# Reading the interface between a minibinder and a cyclic nucleotide-binding domain-containing protein

The surface covered by this 64-residue minibinder is a mostly helical face of a cyclic nucleotide-binding domain-containing protein, where nonpolar patches lie among charged side chains. The binder lays two helices against it. All structures and binding effects described here are computed from modelled complexes, not measured.

Target sequence: MNRGSDIMVYRTGVRHVTEFLREVDVLKGLSERHLDRISALCEETEFKEGDNLGDQDEPGHQIYIIRSGEIKATTGAQDKSLVVRTVREHETFPVAALFDPPIQITNARAFTDGTAFVIPRVKLIELCELEPRIGLHIYRAACRILVSRYRYALNRLADEHGANLEISANRAGGEL

Starting binder sequence: NIFRSFRRALRRIFRRYFRRLERALRRAIPTGDLDAIHAAIDGPLRRFLGDLDQLYDYDLEKPQ

The predicted pose of the binder on its target:
């Protein structure tokens, strides 16, 4: 014997998270049931302009899904870093953290204040093992995104540097 | 488990095509030919995506 207001608040809250996840890059096309399983792993967090959300060449232990704000993905050795990409609403990073070893390919720094959902890598992998169709979907989408980002970055660098382009390929889950 | 085998196969095709990418770029960059450099980037990565889709379709069709 439930009160209508309690039931409506509960259903609205679950639907709100699941509705957001439906538009997330690695999650597009998953069923409502599968999105509900993933939303149960999400914790909401805030970040502020300048916050460090990840360091290049370090392991990534959690997956961020941006709700609001902008994150700059950068690479560079010393005083100067090169912005490779801006991560925005509905986008996921670090995608490389889904692989073994989960080595981050870029630095991640908050360009604005914002909010994100955070999923522990271990919990996401456990879900994918319990529900293999979720895992196949997410990992295929993640690979396509990673390749697309890498291809874009390499072609952009080639346009700007030509024969001076120096390639030091790092592997996300291999021997580089 | 089908997910674990998928991840294992994925690691193998990642290694294969990233090595091909490095070799192709090592050959193309010294030429200074921008079209050749773009092809060296796009070719191996496009083939990786093709193998990924083939692996995905194969595993989805198997009985659980």
């Amino acid at each position: 014997m439930n009160r209508g207001s309690d039931i409506m608040v509960y259903r609205t809250g679950v639907r709100h998270v699941t509705e957001f996840l439906r538009e997330v890059d690695v999650l597009k096309g998953l069923s409502e049931r599968h999105l509900d399983r993933i939303s149960a792993l999400c914790e909401e967090t805030e970040f502020k302009e300048g916050d460090n959300l990840g360091d290049q060449d370090e392991p990534g232990h959690q997956i961020y899904i941006i709700r609001s704000g902008e994150i700059k993905a950068t690479t560079g050795a010393q005083d100067k870093s090169l912005v490779v990409r801006t991560v925005r609403e509905h986008e996921t990073f670090p995608v490389a953290a889904l692989f073994d070893p989960p080595i981050q390919i870029t630095n991640a720094r908050a360009f604005t204040d914002g909010t994100a959902f955070v999923i522990p890598r271990v919990k996401l992998i456990e879900l994918c093992e319990l529900e293999p169709r979720i895992g196949l979907h997410i990992y295929r989408a993640a690979c396509r995104i990673l390749v697309s980002r890498y291809r874009y970055a390499l072609n952009r660098l080639a346009d700007e540097h030509g024969a001076n382009l120096e390639i030091s390929a790092n592997r996300a889950g291999g021997e580089l | 488990n089908i997910f674990r085998s998928f991840r294992r196969a994925l690691r193998r095709i990642f290694r294969r095509y990233f090595r091909r990418l490095e070799r192709a770029l090592r050959r193309a960059i010294p030429t200074g030919d921008l079209d050749a450099i773009h092809a060296a980037i796009d070719g191996p990565l496009r083939r990786f995506l093709g193998d990924l889709d083939q692996l995905y379709d194969y595993d989805l069709e198997k009985p659980q």

Each variant makes one or two replacements in the best design so far and is compared with that design. Replacements carry forward only when predicted binding improves.

## Helix 2 and the connecting loop

What follows from Gln54Arg/Asp59Met, both in helix 2?

Predicted binding is improved, and both replacements carry forward. Asp59 only grazes the target's Leu136, whereas Met59 rests against it, and binder Phe6 gains contact with target Tyr139. Position 54 has no steady partner before or after. Methionine plausibly suits a leucine neighbour better than a carboxylate does, although neither replacement is tested alone.

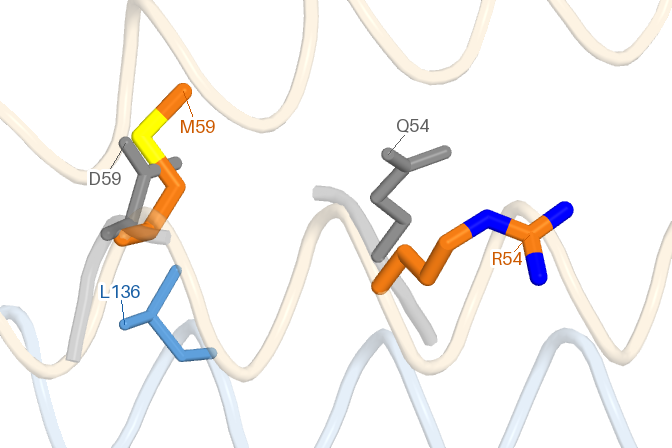
Asp59Met and Gln54Arg with target Leu136, showing old side chains in gray, new ones in orange and target residues in blue. Each close-up shows one of several predicted models, with close polar atoms joined by dashes; the description keeps to bonds found in a majority of the models.

How does Glu22Trp/Tyr56Ser, with one replacement in each helix, fare?

It is predicted to be severely damaging. Tyr56 lies against target Leu136 and Arg140, which the short serine hardly reaches. Glu22 brushes target Ile167, Ser168 and Asn170, while Trp22 finds no lasting partner. Losing the ring at 56 is a likely cause, though the tryptophan may contribute.

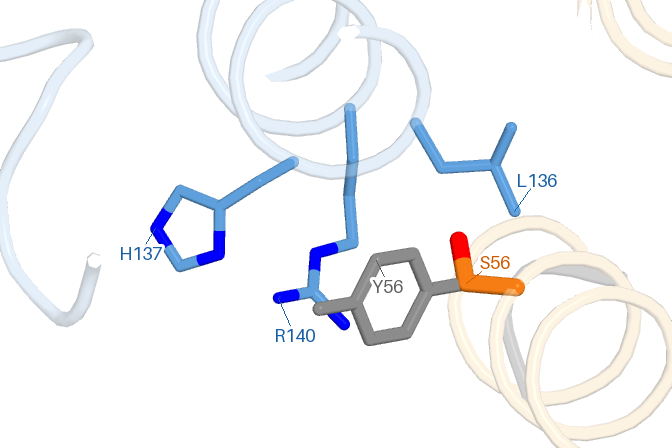
Tyr56Ser with target Leu136, His137 and Arg140.

What does Gly32Trp do in the loop between the helices?

It is predicted to weaken binding. Glycine lightly touches target Ala163, and tryptophan makes no steady contact. The contacts explain little here; the loop may depend on a backbone shape that glycine adopts more easily.

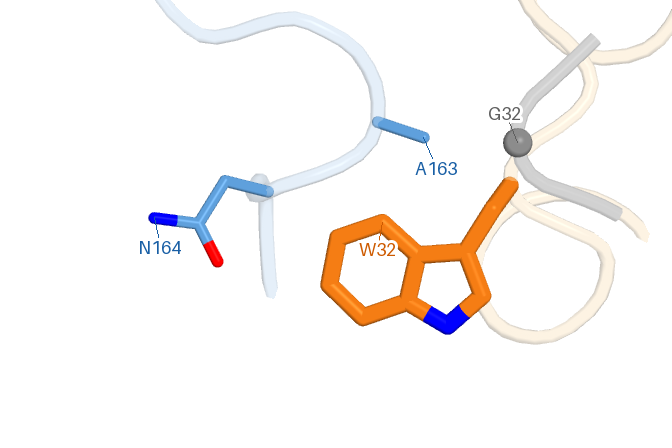
Gly32Trp with target Ala163 and Asn164.

And Pro63Ala, at the end of helix 2?

This replacement is predicted to be advantageous and is kept. Proline has no steady target contact, and alanine only skims target Arg133 and Leu136, while binder Ile2 loses its contact with that leucine. With so little added at the interface, the benefit may come from a more regular helix, since alanine has the backbone NH that proline lacks.

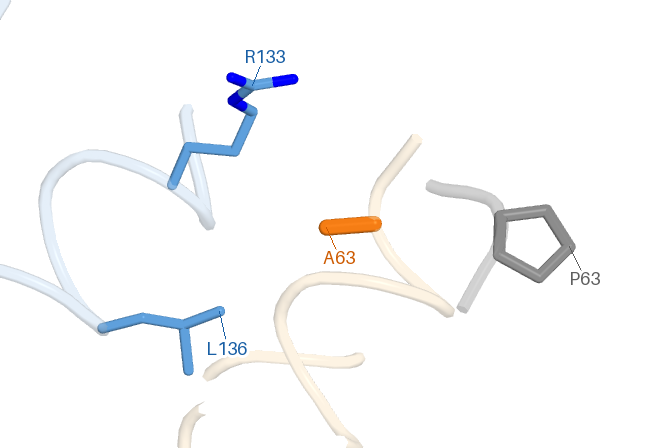
Pro63Ala with target Arg133 and Leu136, the old binder overlaid on the new pose.

## Along the target helix from Pro132 to Asn155

What is the effect of Leu10Trp in helix 1?

Predicted binding is reduced. Leucine sits against target Cys143; tryptophan keeps that contact and also reaches target Phe99. However, binder Phe3 parts from target Pro132, and binder Phe14 from target Cys143. The bulky ring probably gains its extra contact by displacing its neighbours.

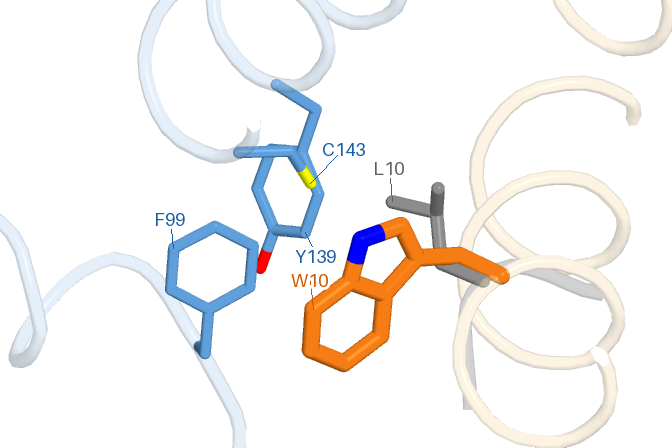
Leu10Trp with target Phe99, Tyr139 and Cys143.

How does the design respond to Phe6Tyr/Asp53Trp?

The pair is predicted to weaken binding greatly. In helix 1, Tyr6 keeps the phenylalanine's contacts with target Leu136 and Tyr139 and adds hydrogen bonds to the target backbone at Leu136 and Arg140. In helix 2, Asp53 forms salt bridges with target Arg140 and Arg144, whereas tryptophan merely grazes Arg140. The lost charge pairing is the likelier cause, though the two effects are not separated.

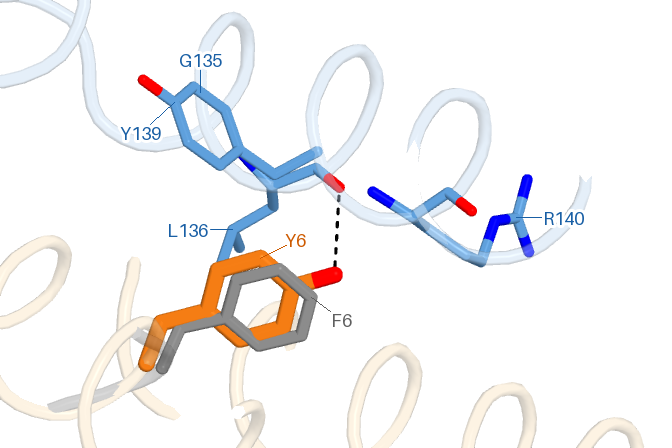
Phe6Tyr with target Gly135, Leu136, Tyr139 and Arg140.

What comes of Ile2Leu/Phe48Met?

Predicted binding is essentially unchanged. At the start of helix 1, leucine meets target Pro132 as isoleucine does, although binder Phe3 loses that contact. In helix 2, methionine takes over the ring's contact with target Val147. Both sites appear to accept another nonpolar side chain.

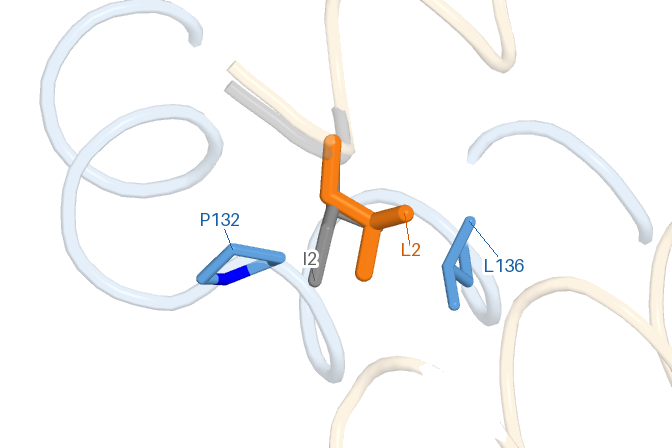
Ile2Leu with target Pro132 and Leu136.

Where does Ile41Tyr/Leu45Asp, in helix 2, leave the design?

The pair is predicted to be tolerated. Tyr41 retains the isoleucine's contacts with target Arg151 and Leu154, but not Asn155. Asp45 trades the leucine's packing against target Val147, Tyr150 and Arg151 for a salt bridge to Arg151. Binder His38 and Asp42 lose hydrogen bonds to target Asn155, while binder Phe14 gains target Phe99 and Leu146. Gains and losses may roughly cancel.

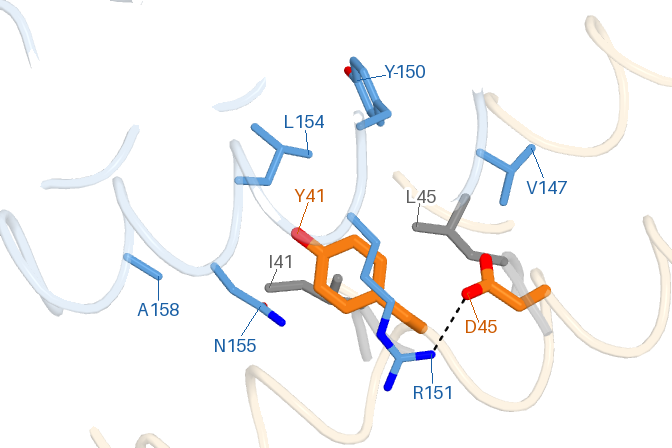
Ile41Tyr/Leu45Asp with target Val147, Tyr150, Arg151, Leu154 and Asn155.

## Opposite the target loop at Asp100

What happens with Arg7Pro/Leu34Ser?

Predicted binding is sharply reduced. Arg7 forms a salt bridge with target Asp100 and leans on target Tyr139; proline does neither. In helix 2, Leu34 contacts target Ala158, whereas serine only brushes target Asp159. Proline may also distort helix 1, so the cost could come from the backbone, the lost contacts or both.

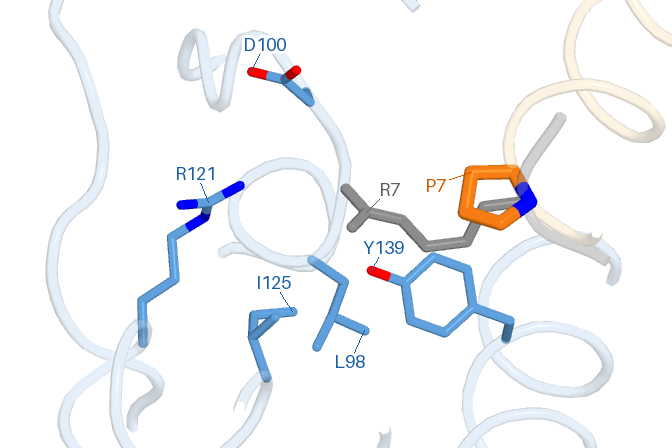
Arg7Pro with target Leu98, Asp100, Arg121, Ile125 and Tyr139.

What about Arg7Glu/Leu60Met?

This variant is predicted to be tolerated. Glu7 gives up the salt bridge and the contact with target Tyr139, but also removes a positive charge close to target Arg121. Met60 keeps the leucine's contact with target Leu136 and adds packing and a backbone hydrogen bond with target Arg133, which may compensate. The salt bridge thus seems dispensable here, pointing to proline or Ser34 as the problem in the preceding variant.

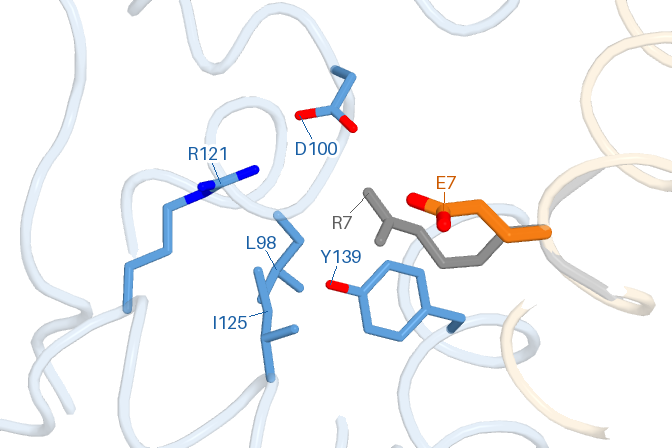
Arg7Glu with target Leu98, Asp100, Arg121, Ile125 and Tyr139.

## The contact face of helix 2

How does Leu45Tyr/Met59Tyr compare with the best design so far?

It is predicted to strengthen binding, and both tyrosines carry forward. Tyr45 keeps the leucine's contacts with target Val147 and Arg151 and exchanges target Tyr150 for Ser148. Tyr59 covers target Leu136, as methionine does. Elsewhere, binder Tyr17 gains target Val147 and Tyr150, and binder Arg7 hydrogen-bonds to the backbone of target Leu98, while a few other contacts lapse. The rings may seat the whole binder better, but neither can be credited alone.

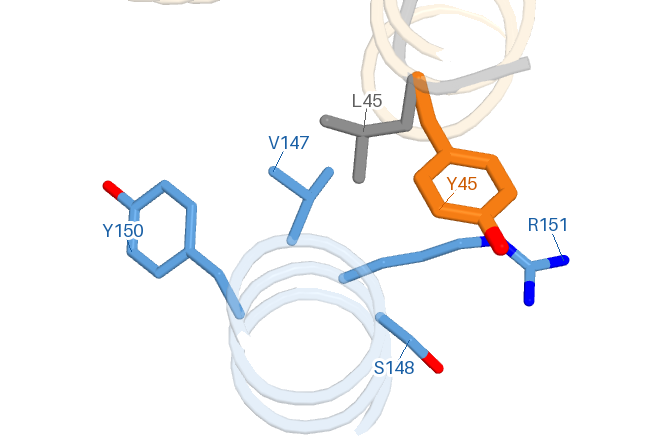
Leu45Tyr with target Val147, Ser148, Tyr150 and Arg151.

What does His38Asn do, early in helix 2?

Predicted binding stays about level. Histidine rests on target Asn155 and hydrogen-bonds to target Asp159, while asparagine hydrogen-bonds to Asn155 instead. One polar interaction appears to stand in for another.

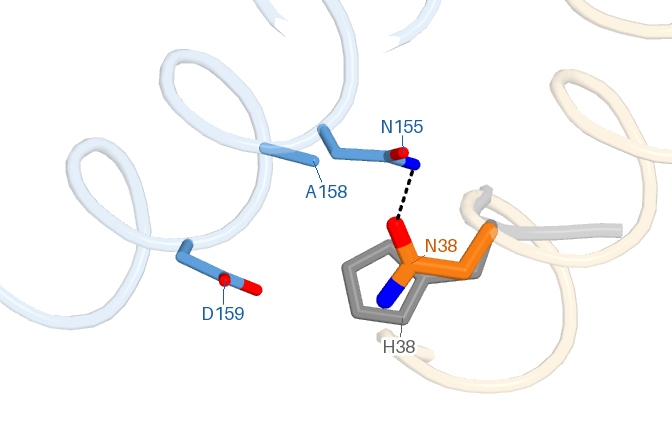
His38Asn with target Asn155, Ala158 and Asp159.

## The length of helix 1 and the loop beyond

What is the result of Phe3Trp/Phe14Tyr?

The pair is predicted to be damaging. Phe3 nestles among target Cys128, Glu129, Pro132, Gly135 and Tyr139, and tryptophan keeps all but Pro132. Phe14 touches target Cys143 and Val147, whereas tyrosine holds only Val147. Binder Arg7 and Leu10 also come away from target Tyr139. Added bulk at 3, a hydroxyl at 14, or both may disturb the seating of helix 1.

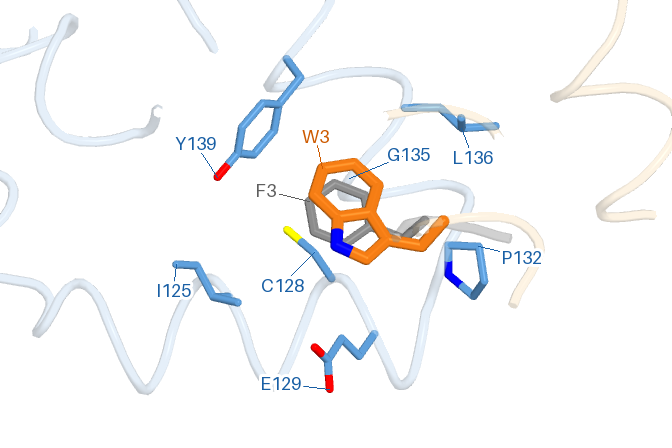
Phe3Trp with target Cys128, Glu129, Pro132, Gly135 and Tyr139.

How does Ile29Val/Asp33Ser turn out?

Predicted binding is much the same. At the end of helix 1, Ile29 contacts target Leu165, and valine meets target Ala163 instead. Loop position 33 has no steady partner in either form. Swapping one nonpolar contact for another seems to cost little at this edge.

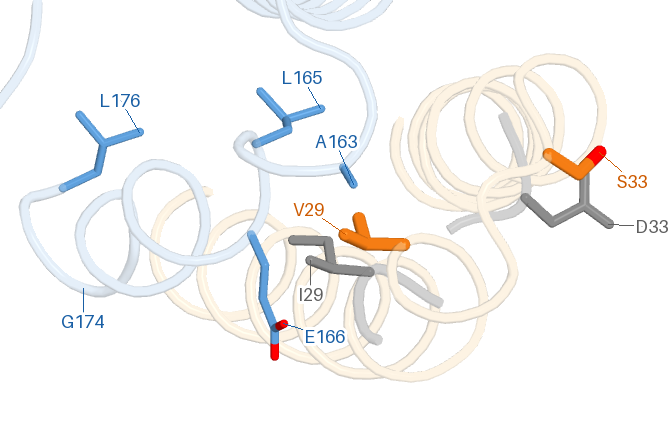
Ile29Val/Asp33Ser with target Ala163, Leu165 and Glu166.

## Across target Arg133 to Arg151

What follows when Tyr45His is made alone?

It is predicted to be tolerated. Histidine stays against target Val147 and Arg151 but loses target Ser148. A smaller ring seems sufficient, which suggests that neither the tyrosine hydroxyl nor the serine contact is essential.

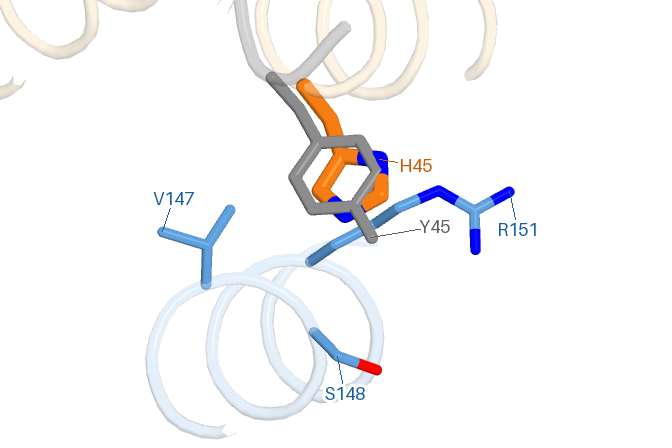
Tyr45His with target Val147, Ser148 and Arg151.

How does helix 1 respond to Leu10Gly?

Predicted binding is about unchanged. Leucine lies against target Tyr139 and Cys143, while glycine scarcely reaches Tyr139. Nearby contacts rearrange: binder Ile2 gains target Leu136, and binder Phe3 exchanges target Pro132 and Tyr139 for Ile125. Such shifts may offset the loss. Set beside Leu10Trp, this suggests that excess bulk matters more here than a gap.

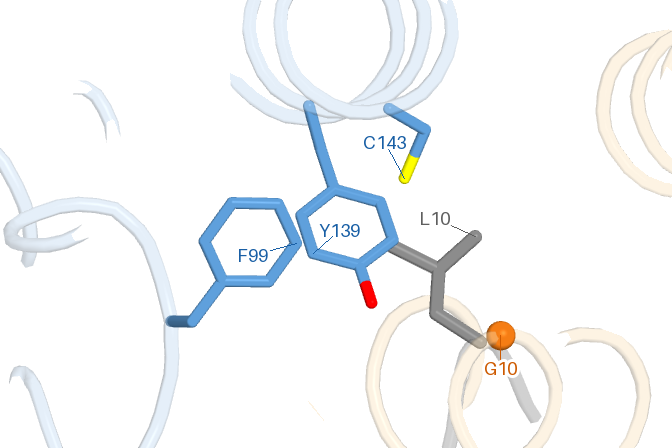
Leu10Gly with target Phe99, Tyr139 and Cys143.

What is the effect of Pro30Ser/Tyr56Phe?

The pair is predicted to be neutral. Position 30, at the end of helix 1, has no steady target contact either way. Phe56 preserves the tyrosine's contacts with target Leu136 and Arg140 and adds target His137. Together with the Ser56 variant, this implies that the ring matters more than its hydroxyl.

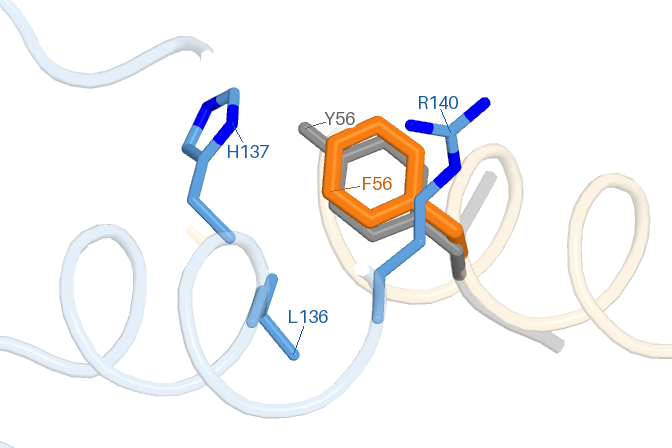
Tyr56Phe with target Leu136, His137 and Arg140.

How does Phe18Leu/Leu60Val fare?

It is predicted to be tolerated. Both side chains shrink: position 18 in helix 1 goes from resting on target Tyr150 to grazing it, and position 60 in helix 2 similarly withdraws from target Arg133 and Leu136. Binder Phe14 also loses target Cys143. The contacts do not explain why these losses cost so little.

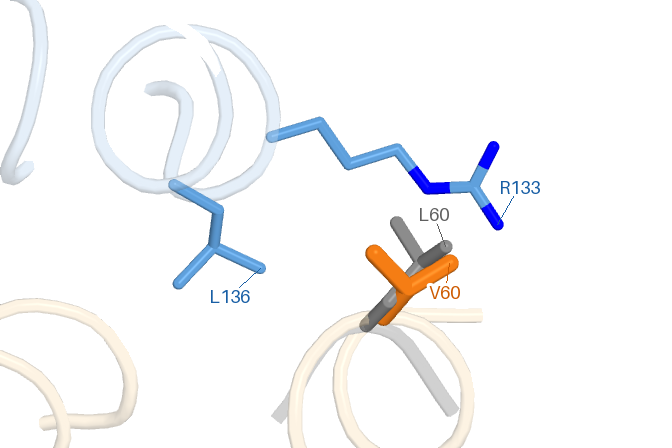
Leu60Val with target Arg133 and Leu136.

## The interface as a whole

The best design overall is the one formed by Leu45Tyr/Met59Tyr. Relative to the start, it carries Leu45Tyr/Gln54Arg/Asp59Tyr/Pro63Ala. Its predicted binding is greatly improved, and its interface is modelled with confidence.

Final binder sequence: NIFRSFRRALRRIFRRYFRRLERALRRAIPTGDLDAIHAAIDGPYRRFLGDLDRLYDYYLEKAQ

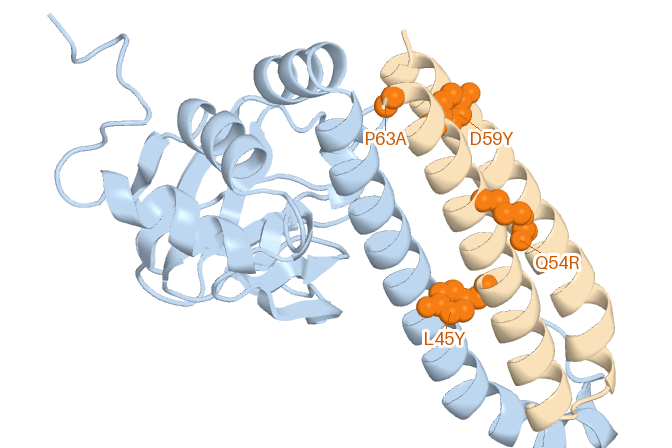
The whole final complex, with the target in pale blue, the binder in pale orange and side chains that differ from the start as orange spheres.

The predictions favor a binder that covers target Leu136, Tyr139, Cys143, Val147 and Tyr150 with nonpolar side chains while pairing acids with the neighbouring arginines. On binder helix 2, this means aspartate at 53 for target Arg140 and Arg144, an aromatic ring at 56 and tyrosine at 59 over target Leu136, tyrosine or histidine at 45, and alanine rather than proline at 63. On helix 1, they favor keeping the phenylalanines at 3 and 14. Many of these preferences rest on paired replacements and remain inferences.

Binder positions 2, 18, 29, 38, 48 and 60 appear to accept modest changes. The predictions argue against tryptophan at 10 or 32 and, less directly, against proline at 7, serine at 34 or 56, and tryptophan in place of the acid at 53.